The binder, a nanobody, covered a patch of helices and loops on a STAS/SEC14 domain-containing protein from Cytophagales, where exposed nonpolar side chains lay beside a histidine and positively charged arginines. All structures and binding outcomes described here were computed, and none was tested by experiment.

Target sequence: MKSLHHESNLEVTHLLKPNILYCNWIGPQTTEGIKQSGAVILDLQVRHAFRKILNDNTQVVGPWHLAARWTADEWFPAMVNAGMTHFAWVLSPNVFAETSAKRALPTGDVVTTFKSYDDAFAWLTDKP

Starting binder, numbered sequentially rather than by an antibody scheme: EVQLVESGGGLVQAGGSLRLSCVASGITIENRPLAWYRQPPGNERDWVATIYEDNTQYADSVKGRFTVSRDNAKNTLYLQMNSLEPEDTATYYCWDDEDEIWGQGTLVTVSS

This is the structural model for those sequences.
Amino acid sequence: MKSLHHESNLEVTHLLKPNILYCNWIGPQTTEGIKQSGAVILDLQVRHAFRKILNDNTQVVGPWHLAARWTADEWFPAMVNAGMTHFAWVLSPNVFAETSAKRALPTGDVVTTFKSYDDAFAWLTDKP
Amino acid sequence: EVQLVESGGGLVQAGGSLRLSCVASGITIENRPLAWYRQPPGNERDWVATIYEDNTQYADSVKGRFTVSRDNAKNTLYLQMNSLEPEDTATYYCWDDEDEIWGQGTLVTVSS
Repeated sequence: MKSLHHESNLEVTHLLKPNILYCNWIGPQTTEGIKQSGAVILDLQVRHAFRKILNDNTQVVGPWHLAARWTADEWFPAMVNAGMTHFAWVLSPNVFAETSAKRALPTGDVVTTFKSYDDAFAWLTDKP
Repeated sequence: EVQLVESGGGLVQAGGSLRLSCVASGITIENRPLAWYRQPPGNERDWVATIYEDNTQYADSVKGRFTVSRDNAKNTLYLQMNSLEPEDTATYYCWDDEDEIWGQGTLVTVSS
């Protein structure tokens, strides 16, 4: 694996085989922080052309629903346009973070949610 | 009809304390995911604190100074604010995450 980004709220790692972009979000997330970190992930997506993203919210706490519409309507479409085909979302055990993620889901089949990393990883590795 | 009504805001000197109340009607607050937010003048609304069951969590900027609690018998959510700073000046809102309902807000002004 190779670290591509490290910040207090977000760690991004390239899982070399099976060629997955792993996004590990940590702690409280602000609207501005989500937009800034989302732009970082999008830049990495454009440069590396990842198809499969494992998005891990297990360490996210507190609500971020004020960024949910932007995530659904702006960020996800941009990621799809940059080549993303599968997004496995490991939901936070924190109820506020979990409901925020559910409100941020885009239309279509690109995103599937999971309760565990292992299930998300298995799902992604089963895709072309 | 679900309503949340905040009260207890006002003018306070830096270093002072204030307790905000959010009285709920149309719901029972017991076991509800509830939160406090604040909107500083000219800025976006920011998360302050959450309470759900026995778990409370706080934004880093208020941790150690603010305490969220509830009184189920009074159907009321509280925010105890200690060691107030001018940067805490904002309109404070309570939020019901389950029904996605905001209160109307209560203004807190902290003078230097």

At the outset, the binder's framework lay against the target's loop at Gly62 and Pro63 and its helical His65 and Leu66. The binder's CDR2 loop covered target Val95 and Phe96, while CDR3 reached target Thr99 and Arg103.

The first mutant was Y52I/D97Q/E100W. Binder Tyr52 had rested on target Val95 and Phe96, while Asp97 and Glu100 formed salt bridges with target Arg103. Against the starting design, these edits were predicted to make a far poorer binder. No reliable pose emerged. Removing both negative charges near the arginine may have contributed, but no edit could be blamed alone.

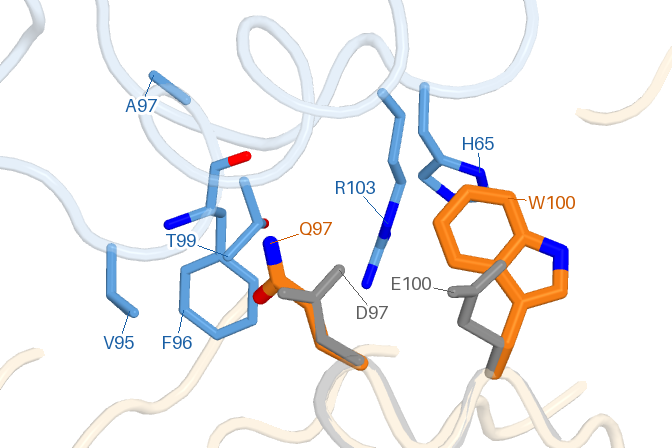
D97Q and E100W on the earlier pose near target Phe96, Thr99 and Arg103, with old side chains gray, new ones orange and target residues blue. Only one of the repeated predictions is pictured each time, with dashes for its possible hydrogen bonds; the description keeps to bonds found in a majority of the models.

In A35L/T50G/Y52I, binder Ala35 had lacked a steady contact, Thr50 had touched target Pro63 and Phe96, and Tyr52 had covered target Val95 and Phe96. The combination likely favored complex formation and became the running best. In a shifted pose, Leu35 reached target Pro63, His65 and Phe96, Gly50 only grazed Phe96, and Ile52 added target Thr99. Trimming position 50 may have let the neighboring nonpolar side chains settle around the target's phenylalanine, although the edits shared the credit.

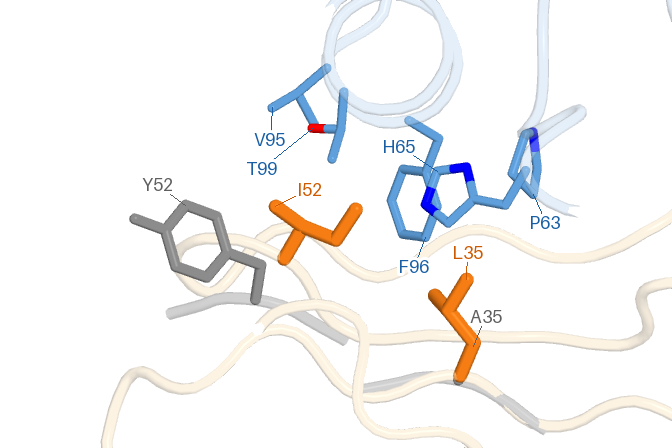
Y52I and A35L near target Pro63, His65, Val95 and Phe96, with the old binder laid onto the new pose.

Q57H/E98Q replaced binder Gln57, which hydrogen-bonded to target Asn94 and leaned on Phe96, and Glu98, which brushed target Arg103. The predicted outcome for engagement of the target was a large loss. The binder could not be placed with confidence, perhaps because a rigid histidine could not reproduce glutamine's fit, though E98Q might also have mattered.

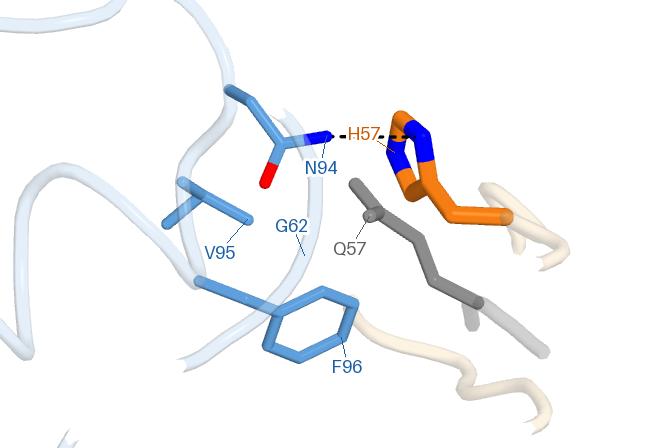
Q57H beside target Asn94 and Phe96.

Q57M alone exchanged the same glutamine, the partner of target Asn94, for a flexible nonpolar residue. The binder was expected to bind about as tightly, and the edit was not kept. Met57 gave up the hydrogen bond but lay against target Val61, Gly62 and Phe96, suggesting that nonpolar contact could compensate.

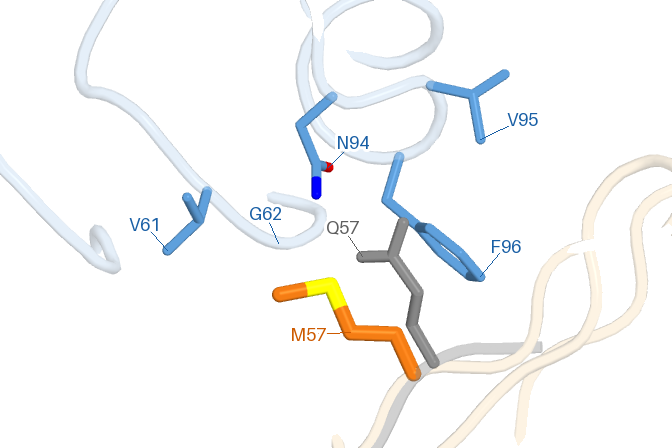
Q57M among target Val61, Gly62, Asn94 and Phe96.

N55R altered binder Asn55, which sat against target Val95. This mutant was predicted to bind far less tightly than the running best. Arg55 still touched Val95, while binder Leu35 lost target Pro63. These modest differences did not explain so large a loss.

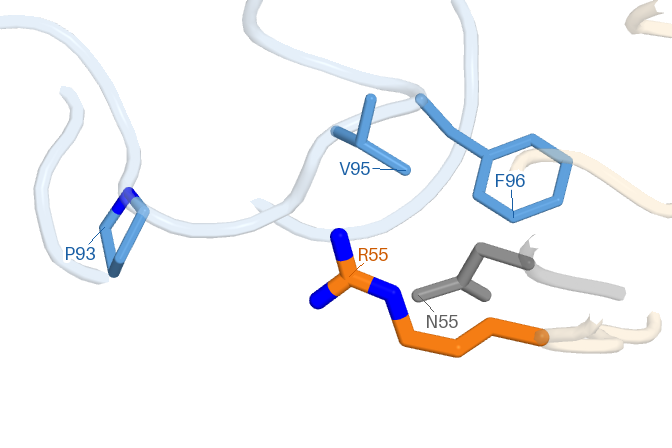
N55R near target Pro93, Val95 and Phe96.

L35V shortened binder Leu35, which contacted target Pro63, His65 and Phe96. The modeled complex seemed much more loosely bound and had no dependable pose. Valine branches closer to the backbone than leucine and probably could not span the gap to the target in this arrangement.

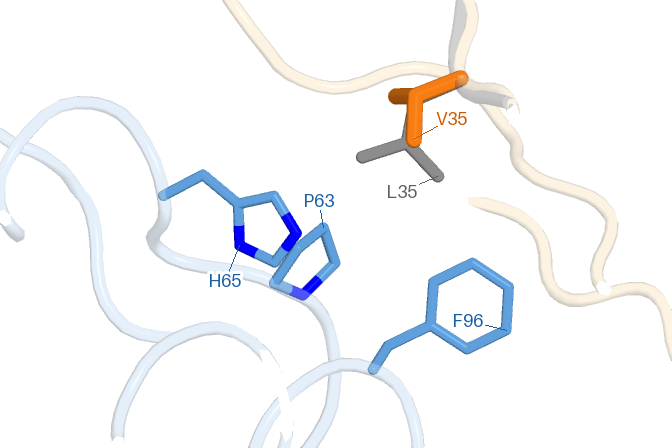
L35V on the earlier pose, facing target Pro63, His65 and Phe96.

L35R/D97H changed that leucine together with binder Asp97, then hydrogen-bonded to target His65 and salt-bridged to Arg103. Against the running best, the pair was predicted to leave a much poorer binder. Its placement was uncertain. Burying an arginine among nonpolar groups and removing a salt bridge were both plausible costs.

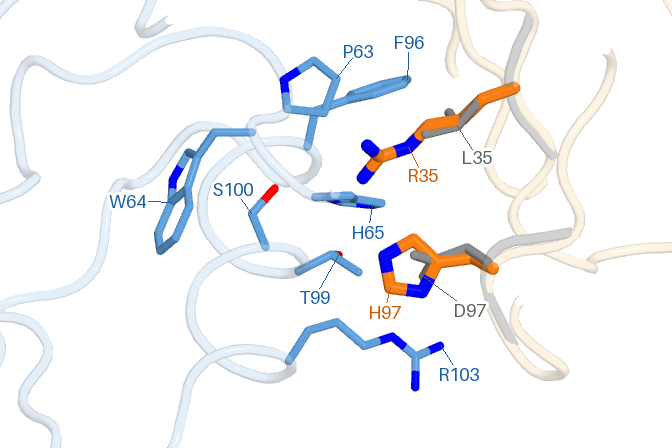
D97H and L35R on the earlier pose near target Pro63, His65, Phe96 and Arg103.

Next came G50N/E98V/E100D. Binder Gly50 and Glu98 had only skimmed target Phe96 and Arg103, respectively, whereas Glu100 paired with target Arg69 and Arg103. The edits likely disfavored complex formation strongly, and no clear pose was found. Asparagine may have crowded the interface, or the shorter aspartate may have missed the arginines.

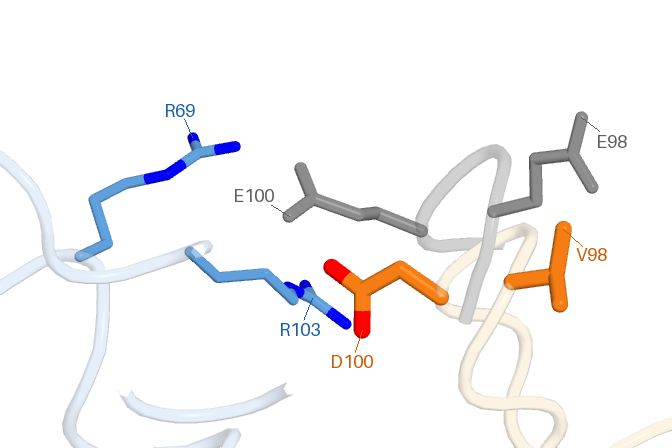
E100D and E98V near target Arg69 and Arg103.

L35A/I52Y/Q57M changed binder Leu35, Ile52 and Gln57, all of which bordered target Phe96. The computed outcome was a large loss of target engagement, without a trustworthy pose. Since Q57M alone had been roughly neutral, suspicion fell on the reversions at 35 and 52. Alanine beside Gly50 may have left a hollow.

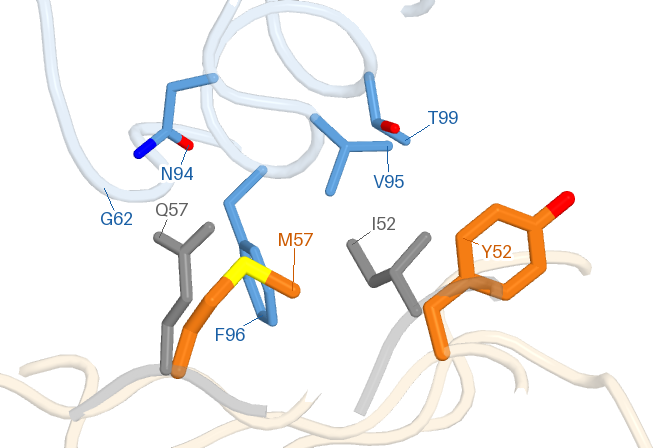
Q57M and I52Y on the earlier pose near target Asn94, Val95 and Phe96.

G50A/D97S/E98D added a methyl group at binder Gly50, near target Phe96, replaced Asp97, the partner of target His65 and Arg103, and shortened the peripheral Glu98. The binder was expected to bind far less tightly. No pose was firm enough to separate possible crowding at position 50 from the effects of the CDR3 edits.

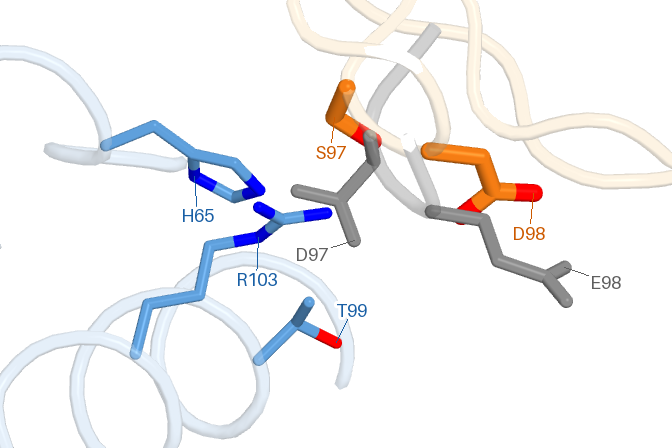
D97S and E98D beside target His65, Thr99 and Arg103.

I51V/D97P replaced the same aspartate along with binder Ile51, which scarcely reached target Phe96. This mutant was predicted to bind more tightly than the running best and took its place. Pro97 lost the salt bridge and the hydrogen bond to target His65, yet still rested on that histidine and kept a backbone hydrogen bond to target Arg103. Val51 remained marginal. Proline may have steadied CDR3, though its effect was not isolated.

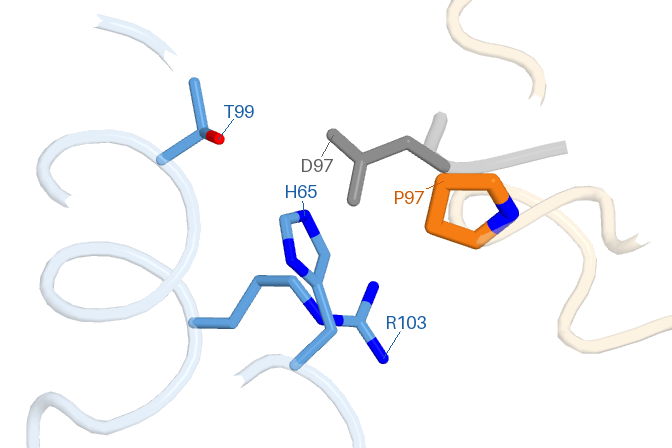
D97P beside target His65, Thr99 and Arg103.

In D54E/N55K, binder Asp54 had no lasting contact, while Asn55 lay on target Val95 and Phe96. The modeled complex seemed about as tightly bound, and neither edit was carried forward. Lys55 made only glancing contact, but binder Glu53 now met Val95, perhaps compensating. Positive charge alone therefore seemed an incomplete explanation for the earlier N55R result.

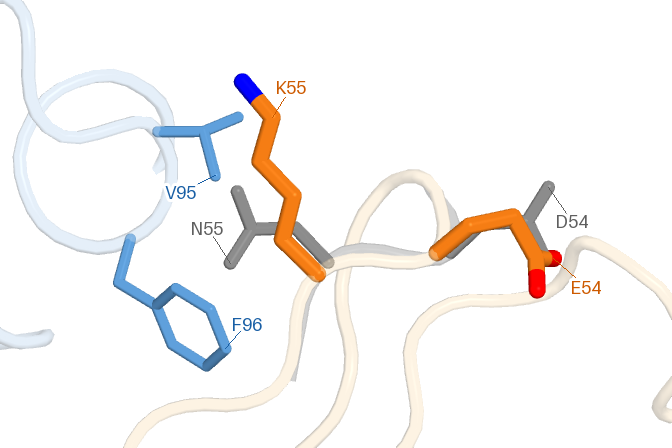
N55K and D54E near target Val95 and Phe96.

P97Y replaced binder Pro97, which touched target His65 and bonded through its backbone to Arg103. The edit was predicted to make a better binder, and the mutant became the running best. Tyr97 preserved those interactions, packed against target Thr99 and Arg103, and hydrogen-bonded to the Thr99 backbone. This single edit probably helped by laying a broad ring with a polar tip along the target's helix.

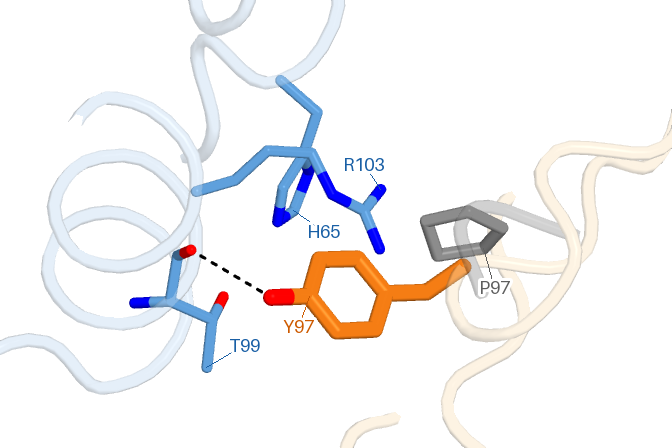
P97Y among target His65, Thr99 and Arg103.

W95Y/Y97S/E100D altered that tyrosine, binder Trp95 on target His65, and binder Glu100 at target Arg69 and Arg103. The combination likely disfavored complex formation. Tyr95 still met the histidine, but Ser97 retained only the backbone hydrogen bond and Asp100 had no steady partner. The smaller side chains apparently lacked the necessary reach.

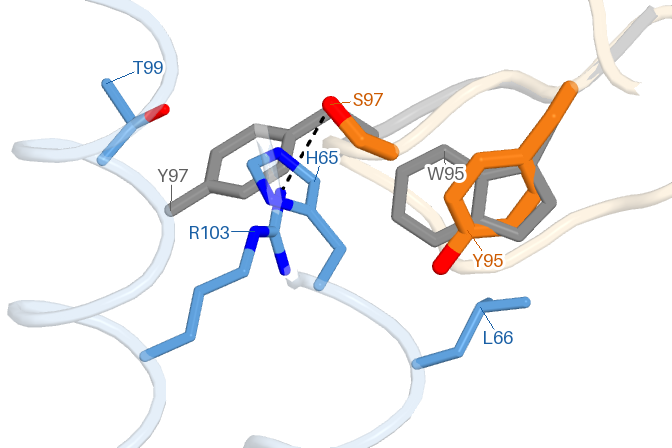
Y97S and W95Y near target His65, Leu66, Thr99 and Arg103.

L35M/Y97D changed binder Leu35, on target Pro63 and Phe96, and Tyr97, on target His65, Thr99 and Arg103. The predicted result was a large loss of engagement. Met35 kept leucine's partners and Asp97 regained its salt bridge, but position 97 no longer reached Thr99, and binder Trp95 left His65. Charge pairing seemed a poor substitute for the ring, although methionine may have added to the cost.

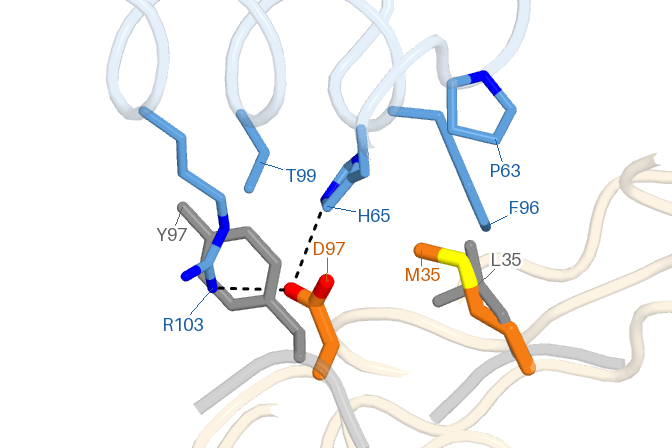
Y97D and L35M near target Pro63, His65, Phe96 and Arg103.

W95F/E98K shrank binder Trp95, on target His65, and reversed the charge of Glu98, at the edge of target Arg103. The binder was expected to bind much less tightly. Phe95 still touched the histidine and Lys98 made a backbone hydrogen bond to the arginine, but binder Ile52 and Glu100 lost their packing against target Val95 and Arg103, respectively. Charge repulsion or the smaller ring could have been responsible.

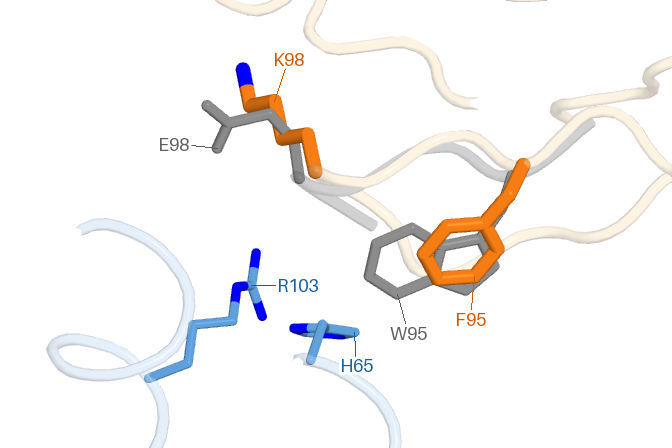
W95F and E98K beside target His65 and Arg103.

I52S/Q57M/W95H replaced binder Ile52, on target Val95, Phe96 and Thr99, along with Gln57 at target Asn94 and Trp95 at target His65. The mutant was predicted to bind far more weakly than the running best. Ser52 retained only Phe96, Met57 touched Asn94 and Phe96, and His95 hydrogen-bonded to His65. Binder Tyr97 gained other contacts but lost its bond to Thr99. Reduced nonpolar coverage probably outweighed the gains.

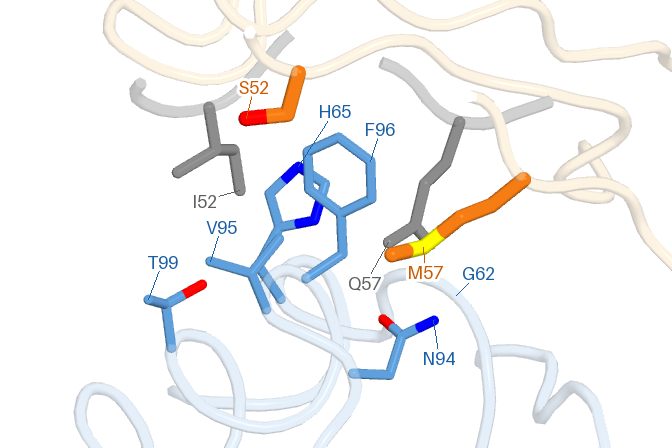
Q57M and I52S near target Asn94, Val95, Phe96 and Thr99.

G50Y/Q57L changed binder Gly50, just within reach of target Phe96, and Gln57, bonded to target Asn94. The modeled complex seemed far more loosely bound. Tyr50 contacted target Pro63, His65 and Phe96 and hydrogen-bonded to His65 and Thr99, while Leu57 kept only Phe96. Binder Leu35, Trp47 and Asn55 all lost contacts, suggesting that the tyrosine gained its place at its neighbors' expense.

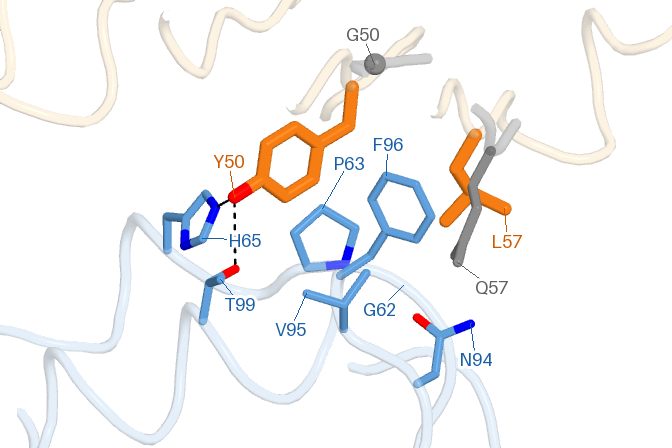
Q57L and G50Y near target Pro63, His65, Asn94 and Phe96.

The best design overall carried A35L/T50G/I51V/Y52I/D97Y. It had a confidently modeled interface and was predicted to bind far better than the starting design.

Final binder: EVQLVESGGGLVQAGGSLRLSCVASGITIENRPLLWYRQPPGNERDWVAGVIEDNTQYADSVKGRFTVSRDNAKNTLYLQMNSLEPEDTATYYCWDYEDEIWGQGTLVTVSS

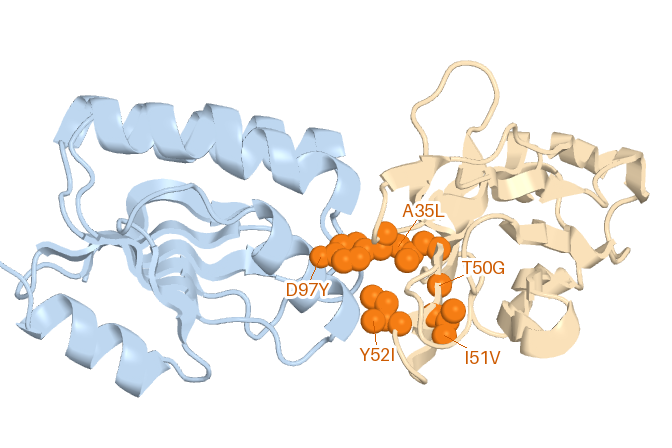
The final complex, with the target pale blue, the binder pale orange and side chains that differ from the start as orange spheres.

The predictions favored a binder that enclosed target Pro63, Val95 and Phe96 with well-fitted nonpolar side chains: Leu35 and Ile52 alongside framework Trp47, with Gly50 leaving room. Binder position 57 accepted either glutamine bonded to target Asn94 or a flexible methionine. Binder Trp95 covered target His65, while Tyr37 and Trp102 covered target Leu66. At binder position 97, the preference was for a tyrosine spanning target His65, Thr99 and Arg103, with the long acidic Glu100 supplying the salt bridges to target Arg69 and Arg103.

The clearest binder edits to avoid were valine at 35 and arginine at 55, each tested alone. Combined edits argued less directly against adding a side chain at 50, shrinking Ile52, Trp95 or Tyr97, shortening Glu100, and placing a positive charge at 98 beside the target's Arg103.